Designing a minibinder against ThiS

An arginine sits on a short helical stretch of the sulfur carrier protein ThiS from an Akkermansiaceae bacterium, offering a long, positively charged side chain. Beside it lie a phenylalanine and a proline, and beyond them strands bearing valines and glutamates. Every structure and binding change here is computed by a predictive model, not measured.

The target: MISASKISLIAKTARFPNNSLSGGNYFMKIHLNGNPHELEKPIHLADLLENIGFGGKPVVVELNEEAVFPRDYSKVIVEEGARVEVVTLAAGG

The starting binder: NVEEEGGKLIVYATAYLVGGEPEYLVFEGPSKKEIKKSAEELLKLLSKAAKKYEEAVKEEDATEAEKEVLAYAKAYIEAIERLLKRLEAEQ

Folding the sequences together gives this model.
């Protein structure tokens, strides 16, 4: 009853798939909503968001404490040690 | 409203979206202090983002998606501000 549509702070503690574990190598690490997240290489923010299931969704994203516009997602690179905060704004009911 | 479940507090903030149904923000933590801290952190993040998005709208340079994000962010900001007021005003 209370779990599916109530999401704002949960996004900060959400467990996201860690694709790097399936690859077995540790090329680089970032922080995603306070949790370690491993990447094979630097990627655009747009690609990270798509990989974690937020592609095309209304979200607020901070990269290293700077808000990033959706139009800039494909221009900004997520690199080693980056801190990414993603907050979903549309629960969808 | 404040609920307790298994030694954790669950607090709801209601966001009133223009033309839509209310949305509920849920904060969960071991105490009001932890919930207030989490709400303040989210408020800071959303306020910073909303300011940047408002600038784009004023310059008539915002996409449809950016306008939608701003509208949601504003509603959530108001909801969190009301929640923090309630938590501070508790007798």
């Amino acid at each position: 009853m209370i779990s599916a549509s109530k999401i704002s702070l949960i996004a900060k503690t959400a467990r996201f798939p860690n694709n790097s574990l399936s690859g077995g190598n540790y090329f680089m690490k970032i922080h995603l909503n306070g949790n370690p997240h491993e990447l094979e290489k630097p990627i655009h923010l747009a690609d990270l968001l798509e990989n974690i299931g937020f592609g095309g969704k209304p979200v607020v994203v901070e990269l290293n404490e700077e808000a990033v516009f959706p139009r800039d997602y494909s221009k900004v690179i997520v690199e080693e040690g980056a801190r990414v905060e993603v907050v979903t704004l549309a629960a969808g009911g | 409203n404040v609920e307790e479940e298994g030694g954790k507090l669950i607090v709801y903030a209601t966001a009133y979206l223009v033309g839509g149904e209310p949305e509920y923000l849920v904060f969960e933590g071991p105490s009001k202090k932890e919930i207030k801290k989490s709400a303040e952190e989210l408020l800071k993040l959303l306020s910073k983002a909303a300011k940047k998005y408002e600038e784009a709208v004023k310059e008539e340079d915002a996409t449809e998606a950016e306008k939608e994000v701003l509208a949601y962010a504003k509603a959530y900001i108001e909801a969190i501000e009301r929640l923090l007021k309630r938590l501070e005003a508790e007798q």

The binder's first helix lies across target V60, E62 and V87, its second covers target P58 and L89, and the connecting loop meets target R71. Replacements are always in the binder. Each design is built on and compared with the reference, the best so far, initially the starting binder.

How would you classify the effect of D61->Y with E66->Q on affinity: enhancing, neutral or detrimental?

Result: Strongly detrimental, by prediction. Loop residue D61 and second-helix E66 both form salt bridges with target R71 in the reference. With both charges gone, the binder cannot be placed reliably, suggesting that this arginine needs an acidic partner.

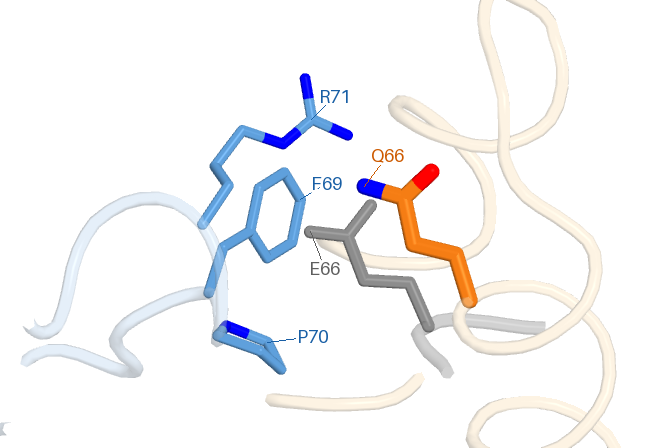
E66->Q overlaid on the reference pose, with the old side chain gray, the new one orange, and target F69, P70 and R71 blue. Dashes in these pictures mark polar contacts in a single prediction; the discussion ignores those that don't recur across predictions.

What is your verdict on Y24->D, V26->Q and L45->E: tighter, looser or the same?

Result: Looser, as modelled, with no trustworthy pose. In the reference, third-strand Y24 and V26 meet target S5 and K6, while first-helix L45 rests on target V60, E62 and V87. A glutamate there plausibly suits neither the valines nor the acid, though the strand replacements may contribute.

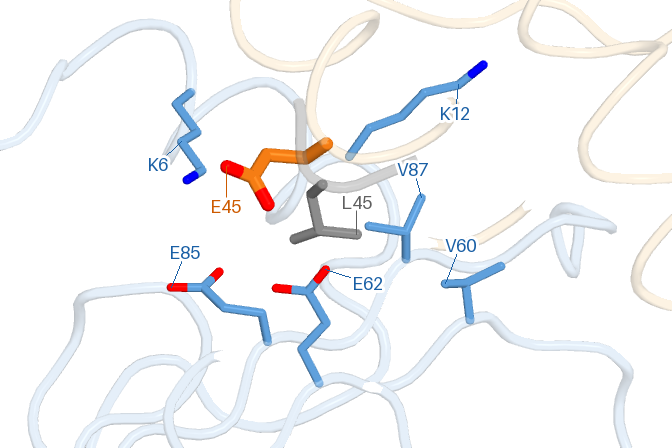
L45->E with target K6, K12, V60, E62, E85 and V87.

Could D61->W with V69->I give the binder a tighter hold?

Result: No, the predicted hold stays similar, and the reference stands. Tryptophan trades a salt bridge for packing against target F69 and R71, and second-helix position 69 moves from target P58 to P70 as the pose shifts. The acid at 61 seems dispensable here, with binder E66 still present.

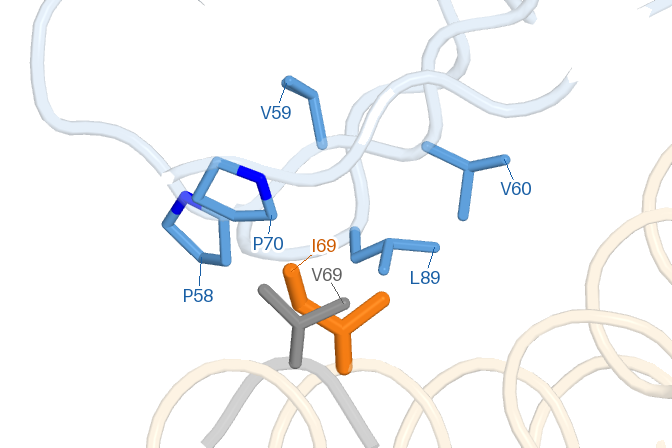
V69->I with target P58, V59, V60, P70 and L89.

Will A62->K with E66->R let the binder engage more strongly?

Result: No, far less strongly in the prediction, which finds no dependable pose. Loop residue A62 only grazes target R71 in the reference, whereas binder E66 pairs with it. Two positive side chains here probably repel the arginine.

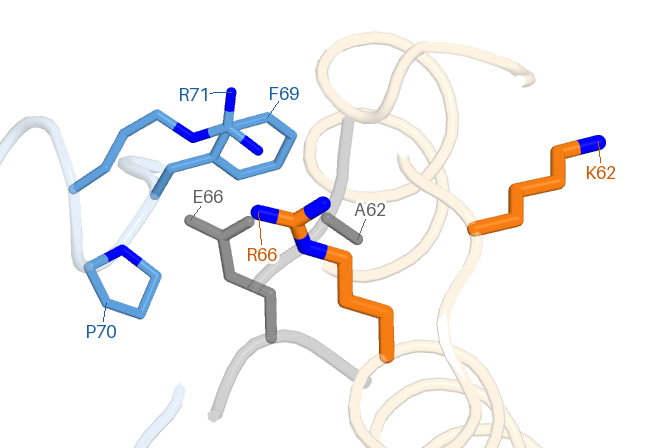
E66->R and A62->K overlaid on the reference pose, with target F69, P70 and R71.

Would Y24->E with Y76->F be worth keeping?

Result: Yes, predicted binding improves, and this becomes the reference. Second-helix position 76 gives up its hydrogen bond to the target L89 backbone and nestles among target I7, L9 and L89, fitting company for a nonpolar ring. Position 24 still makes only glancing contact. The pose also shifts, letting binder Y53 hydrogen-bond to the target V68 backbone, so neither replacement takes sole credit.

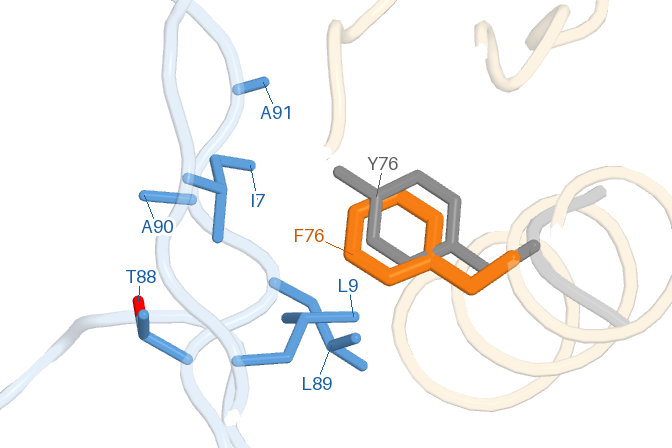
Y76->F with target I7, L9 and T88 through A91.

Is E23->D with A62->E enhancing, neutral or detrimental?

Result: Severely detrimental to computed affinity, leaving the pose uncertain. In the reference, third-strand E23 lies against target I7, and the shorter aspartate may not reach. An acid at 62 looks agreeable beside target R71, so the contacts explain this loss poorly.

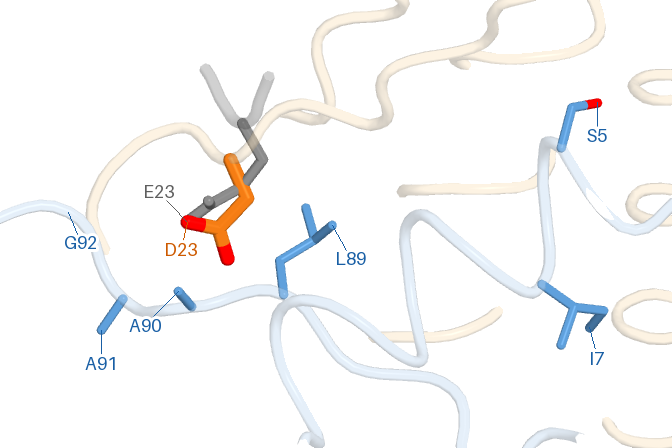
E23->D with target S5, I7 and L89 through G92.

Do E24->Y, F76->Y and A89->E make binding tighter, looser or the same?

Result: Looser, by prediction. Restored Y76 keeps target L89 but loses target I7 and L9, while binder Y24 and E89 make no lasting contact. This hints that the nonpolar patch prefers a ring without a hydroxyl.

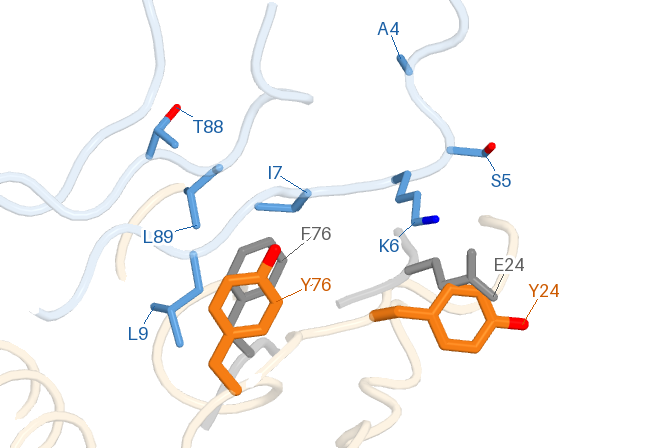
F76->Y and E24->Y with target A4 through I7, L9, T88 and L89.

Could L42->F, K48->P and V69->A tighten the hold?

Result: No, the modelled hold is far looser, with no reliable placement. In the reference, L42 touches target L9, I10 and V87, K48 pairs with target E62, and V69 covers target P58. Proline probably disrupts the first helix, while phenylalanine may crowd its site and alanine leave a gap.

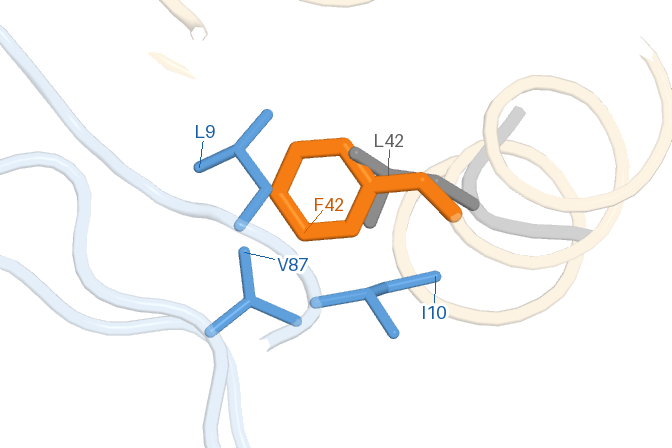
L42->F overlaid on the reference pose, with target L9, I10 and V87.

Will E23->D, K52->E and A56->V make the binder engage more strongly?

Result: No, much less strongly, as computed, and no convincing pose emerges. First-helix K52 forms a salt bridge with target E66 in the reference, so reversing its charge likely brings repulsion. The other replacements may disturb packing against target I7 and F69.

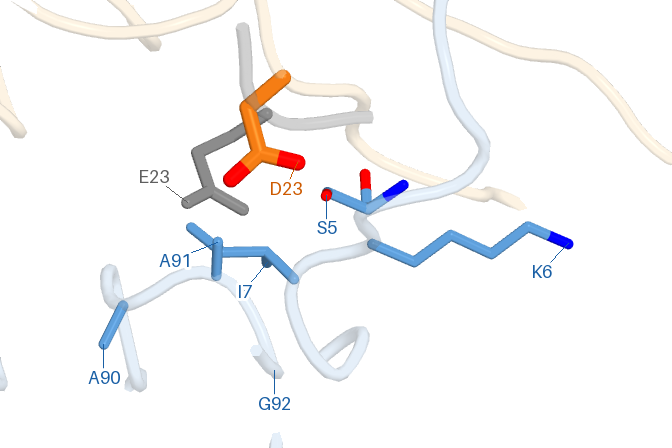
E23->D with target S5, K6, I7 and A90 through G92.

If L45->F and A49->N were adopted, would they be worth keeping?

Result: Yes, predicted binding improves greatly, making this the reference. Phenylalanine keeps leucine's contacts with target E62, E85 and V87 and adds target V60. One helical turn along, where alanine merely brushes the surface, asparagine presses against target V60 and hydrogen-bonds to target E62. Together they seem to fill this mixed surface better. The pose shifts too, bringing binder E59 and the A56 backbone to target R71.

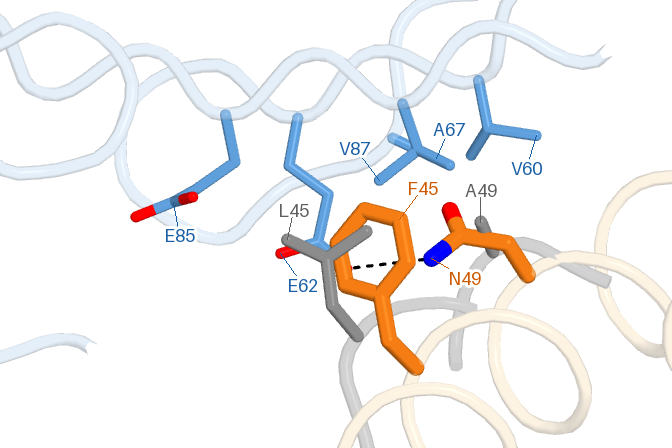
L45->F and A49->N with target V60, E62, A67, E85 and V87.

How would you classify Y53->W, D61->P and E66->S: enhancing, neutral or detrimental?

Result: Highly detrimental, as modelled. First-helix W53 still meets target F69 and P70, but P61 and S66 scarcely reach target R71, losing a salt bridge and a hydrogen bond to its backbone. A new salt bridge from binder E60 to that arginine apparently cannot compensate.

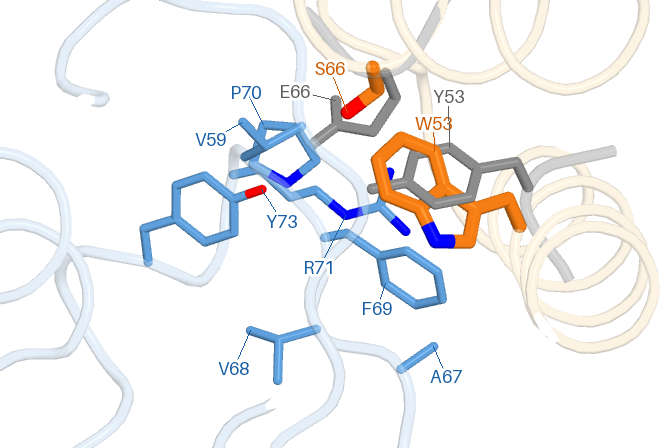
Y53->W and E66->S with target V59, A67 through R71, and Y73.

And your verdict on E23->P, E28->L and L46->A: tighter, looser or the same?

Result: Far looser in the prediction, with a shifted pose. The third strand loses hydrogen bonds from E23 to target A91 and from E28 to target S5 and S8, while position 46 loses its light contacts. The strand's polar attachments may therefore matter.

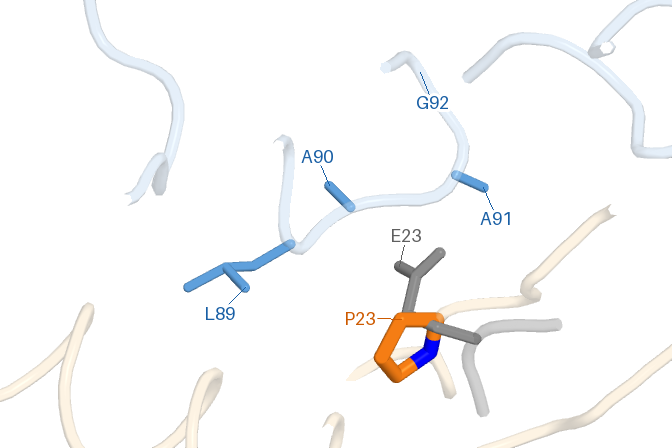
E23->P with target L89, A90, A91 and G92.

Could P22->T, K48->R and E66->D give a tighter hold?

Result: Yes, the predicted hold is tighter, and this becomes the reference. Position 22 stays off the interface, and R48 preserves the salt bridge with target E62. The shorter D66 gives up packing against target F69 and P70 but adds a salt bridge with target R71 while still hydrogen-bonding to its backbone. That pairing may explain the gain, though it is not tested alone.

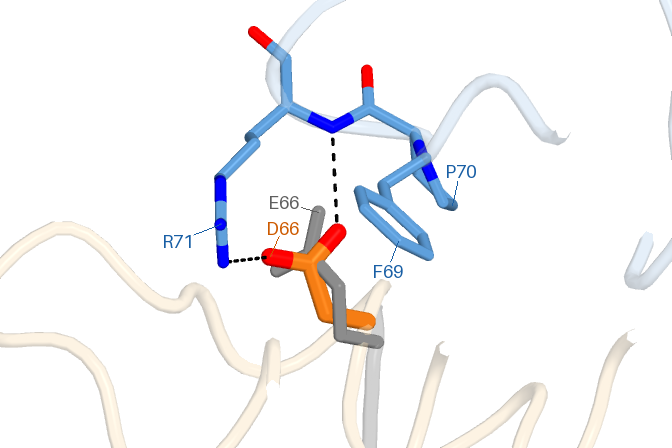
E66->D with target F69, P70 and R71.

Will A13->E, E40->K and E68->T let the binder engage more strongly?

Result: No, about as strongly, by computation, so the reference stays. These positions, on the second strand and the two helices, have no stable target contact before or after.

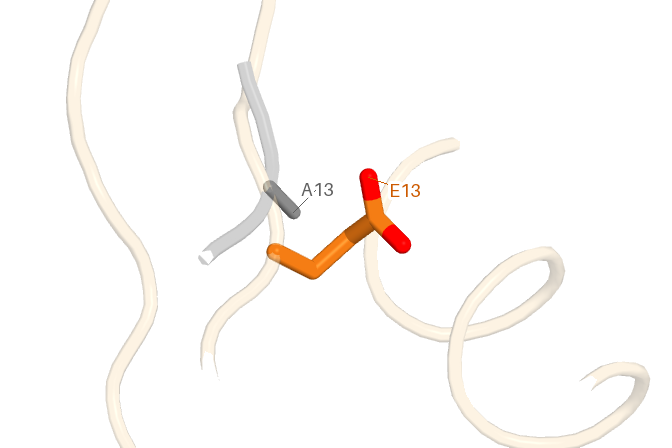
A13->E, with no target residue near enough to draw.

Would E34->S, R48->A and V69->R be worth adopting?

Result: No, predicted binding declines sharply, and the pose becomes unreliable. First-helix E34 has no steady partner to lose, but alanine cannot replace the salt bridge to target E62, and arginine probably suits nonpolar target P58 less well than valine does.

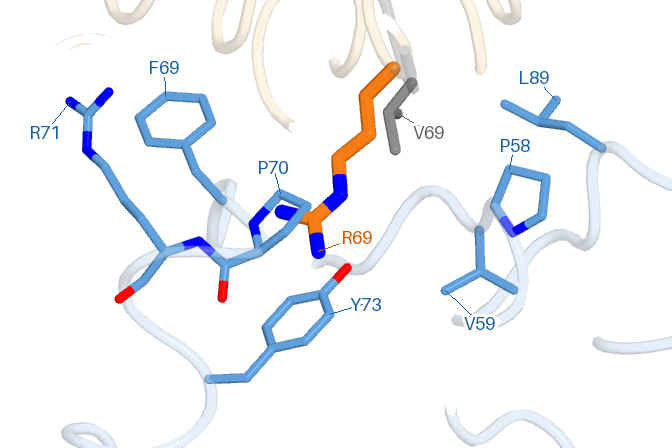
V69->R overlaid on the reference pose, with target residues including P58, P70, R71 and L89.

Is N1->S with Y12->R enhancing, neutral or detrimental?

Result: Neutral for modelled affinity, and neither is kept. Both lie on strands and make no persistent target contact in either form.

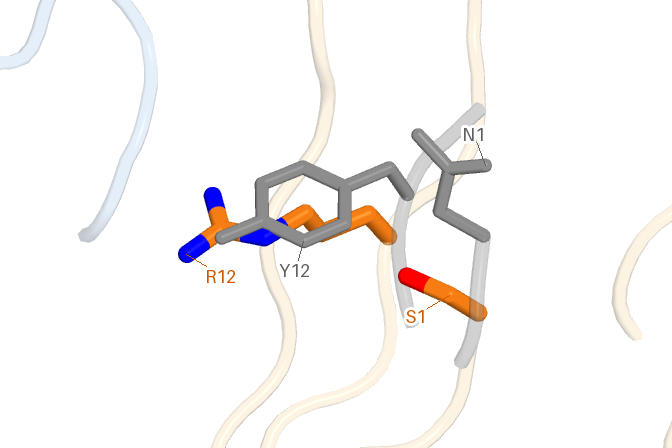
Y12->R and N1->S, with no target residue near enough to draw.

Does K36->I with E55->K make binding tighter, looser or the same?

Result: About the same, by prediction. Neither first-helix position engages the target before or after, and a new contact between binder E23 and target A91 brings no evident benefit.

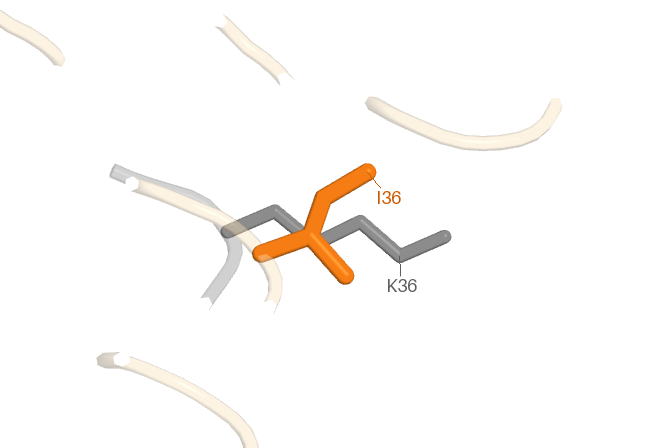
K36->I, with no target residue near enough to draw.

The best design thus carries P22->T, Y24->E, L45->F, K48->R, A49->N, E66->D and Y76->F, and is predicted to bind far better than the start.

Its sequence: NVEEEGGKLIVYATAYLVGGETEELVFEGPSKKEIKKSAEELLKFLSRNAKKYEEAVKEEDATEADKEVLAYAKAFIEAIERLLKRLEAEQ

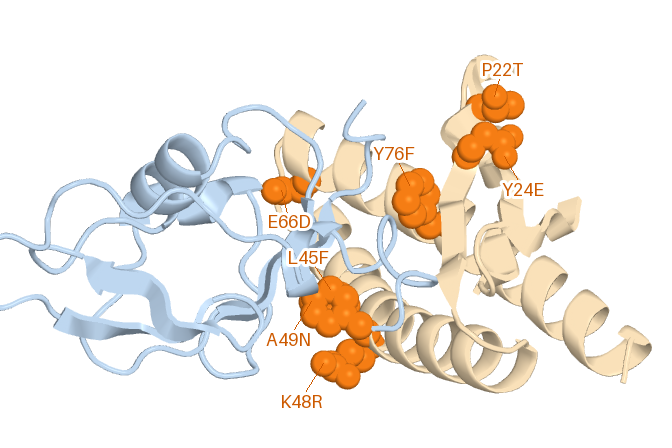
The final complex, target pale blue and binder pale orange, with side chains that differ from the start as orange spheres.

So what does this target want? Since replacements come in groups, each preference is an inference. The predictions favor acids around target R71, especially aspartate at binder position 66, supported by E59 and the more replaceable D61. Along the first helix, they favor phenylalanine at 45 and asparagine at 49 over target V60 and E62, positive side chains at 48 and 52 facing target E62 and E66, and an aromatic ring at 53 against target F69 and P70. On the second helix, they favor a medium-sized nonpolar residue at 69 near target P58, and phenylalanine at 76 against target L89.

They disfavor designs that remove the acid at binder position 66, remove the positive charge at 48 or 52, put an acid at 45, or replace E23 with aspartate or proline. Replacements confined to positions away from the interface leave predicted binding about where it is.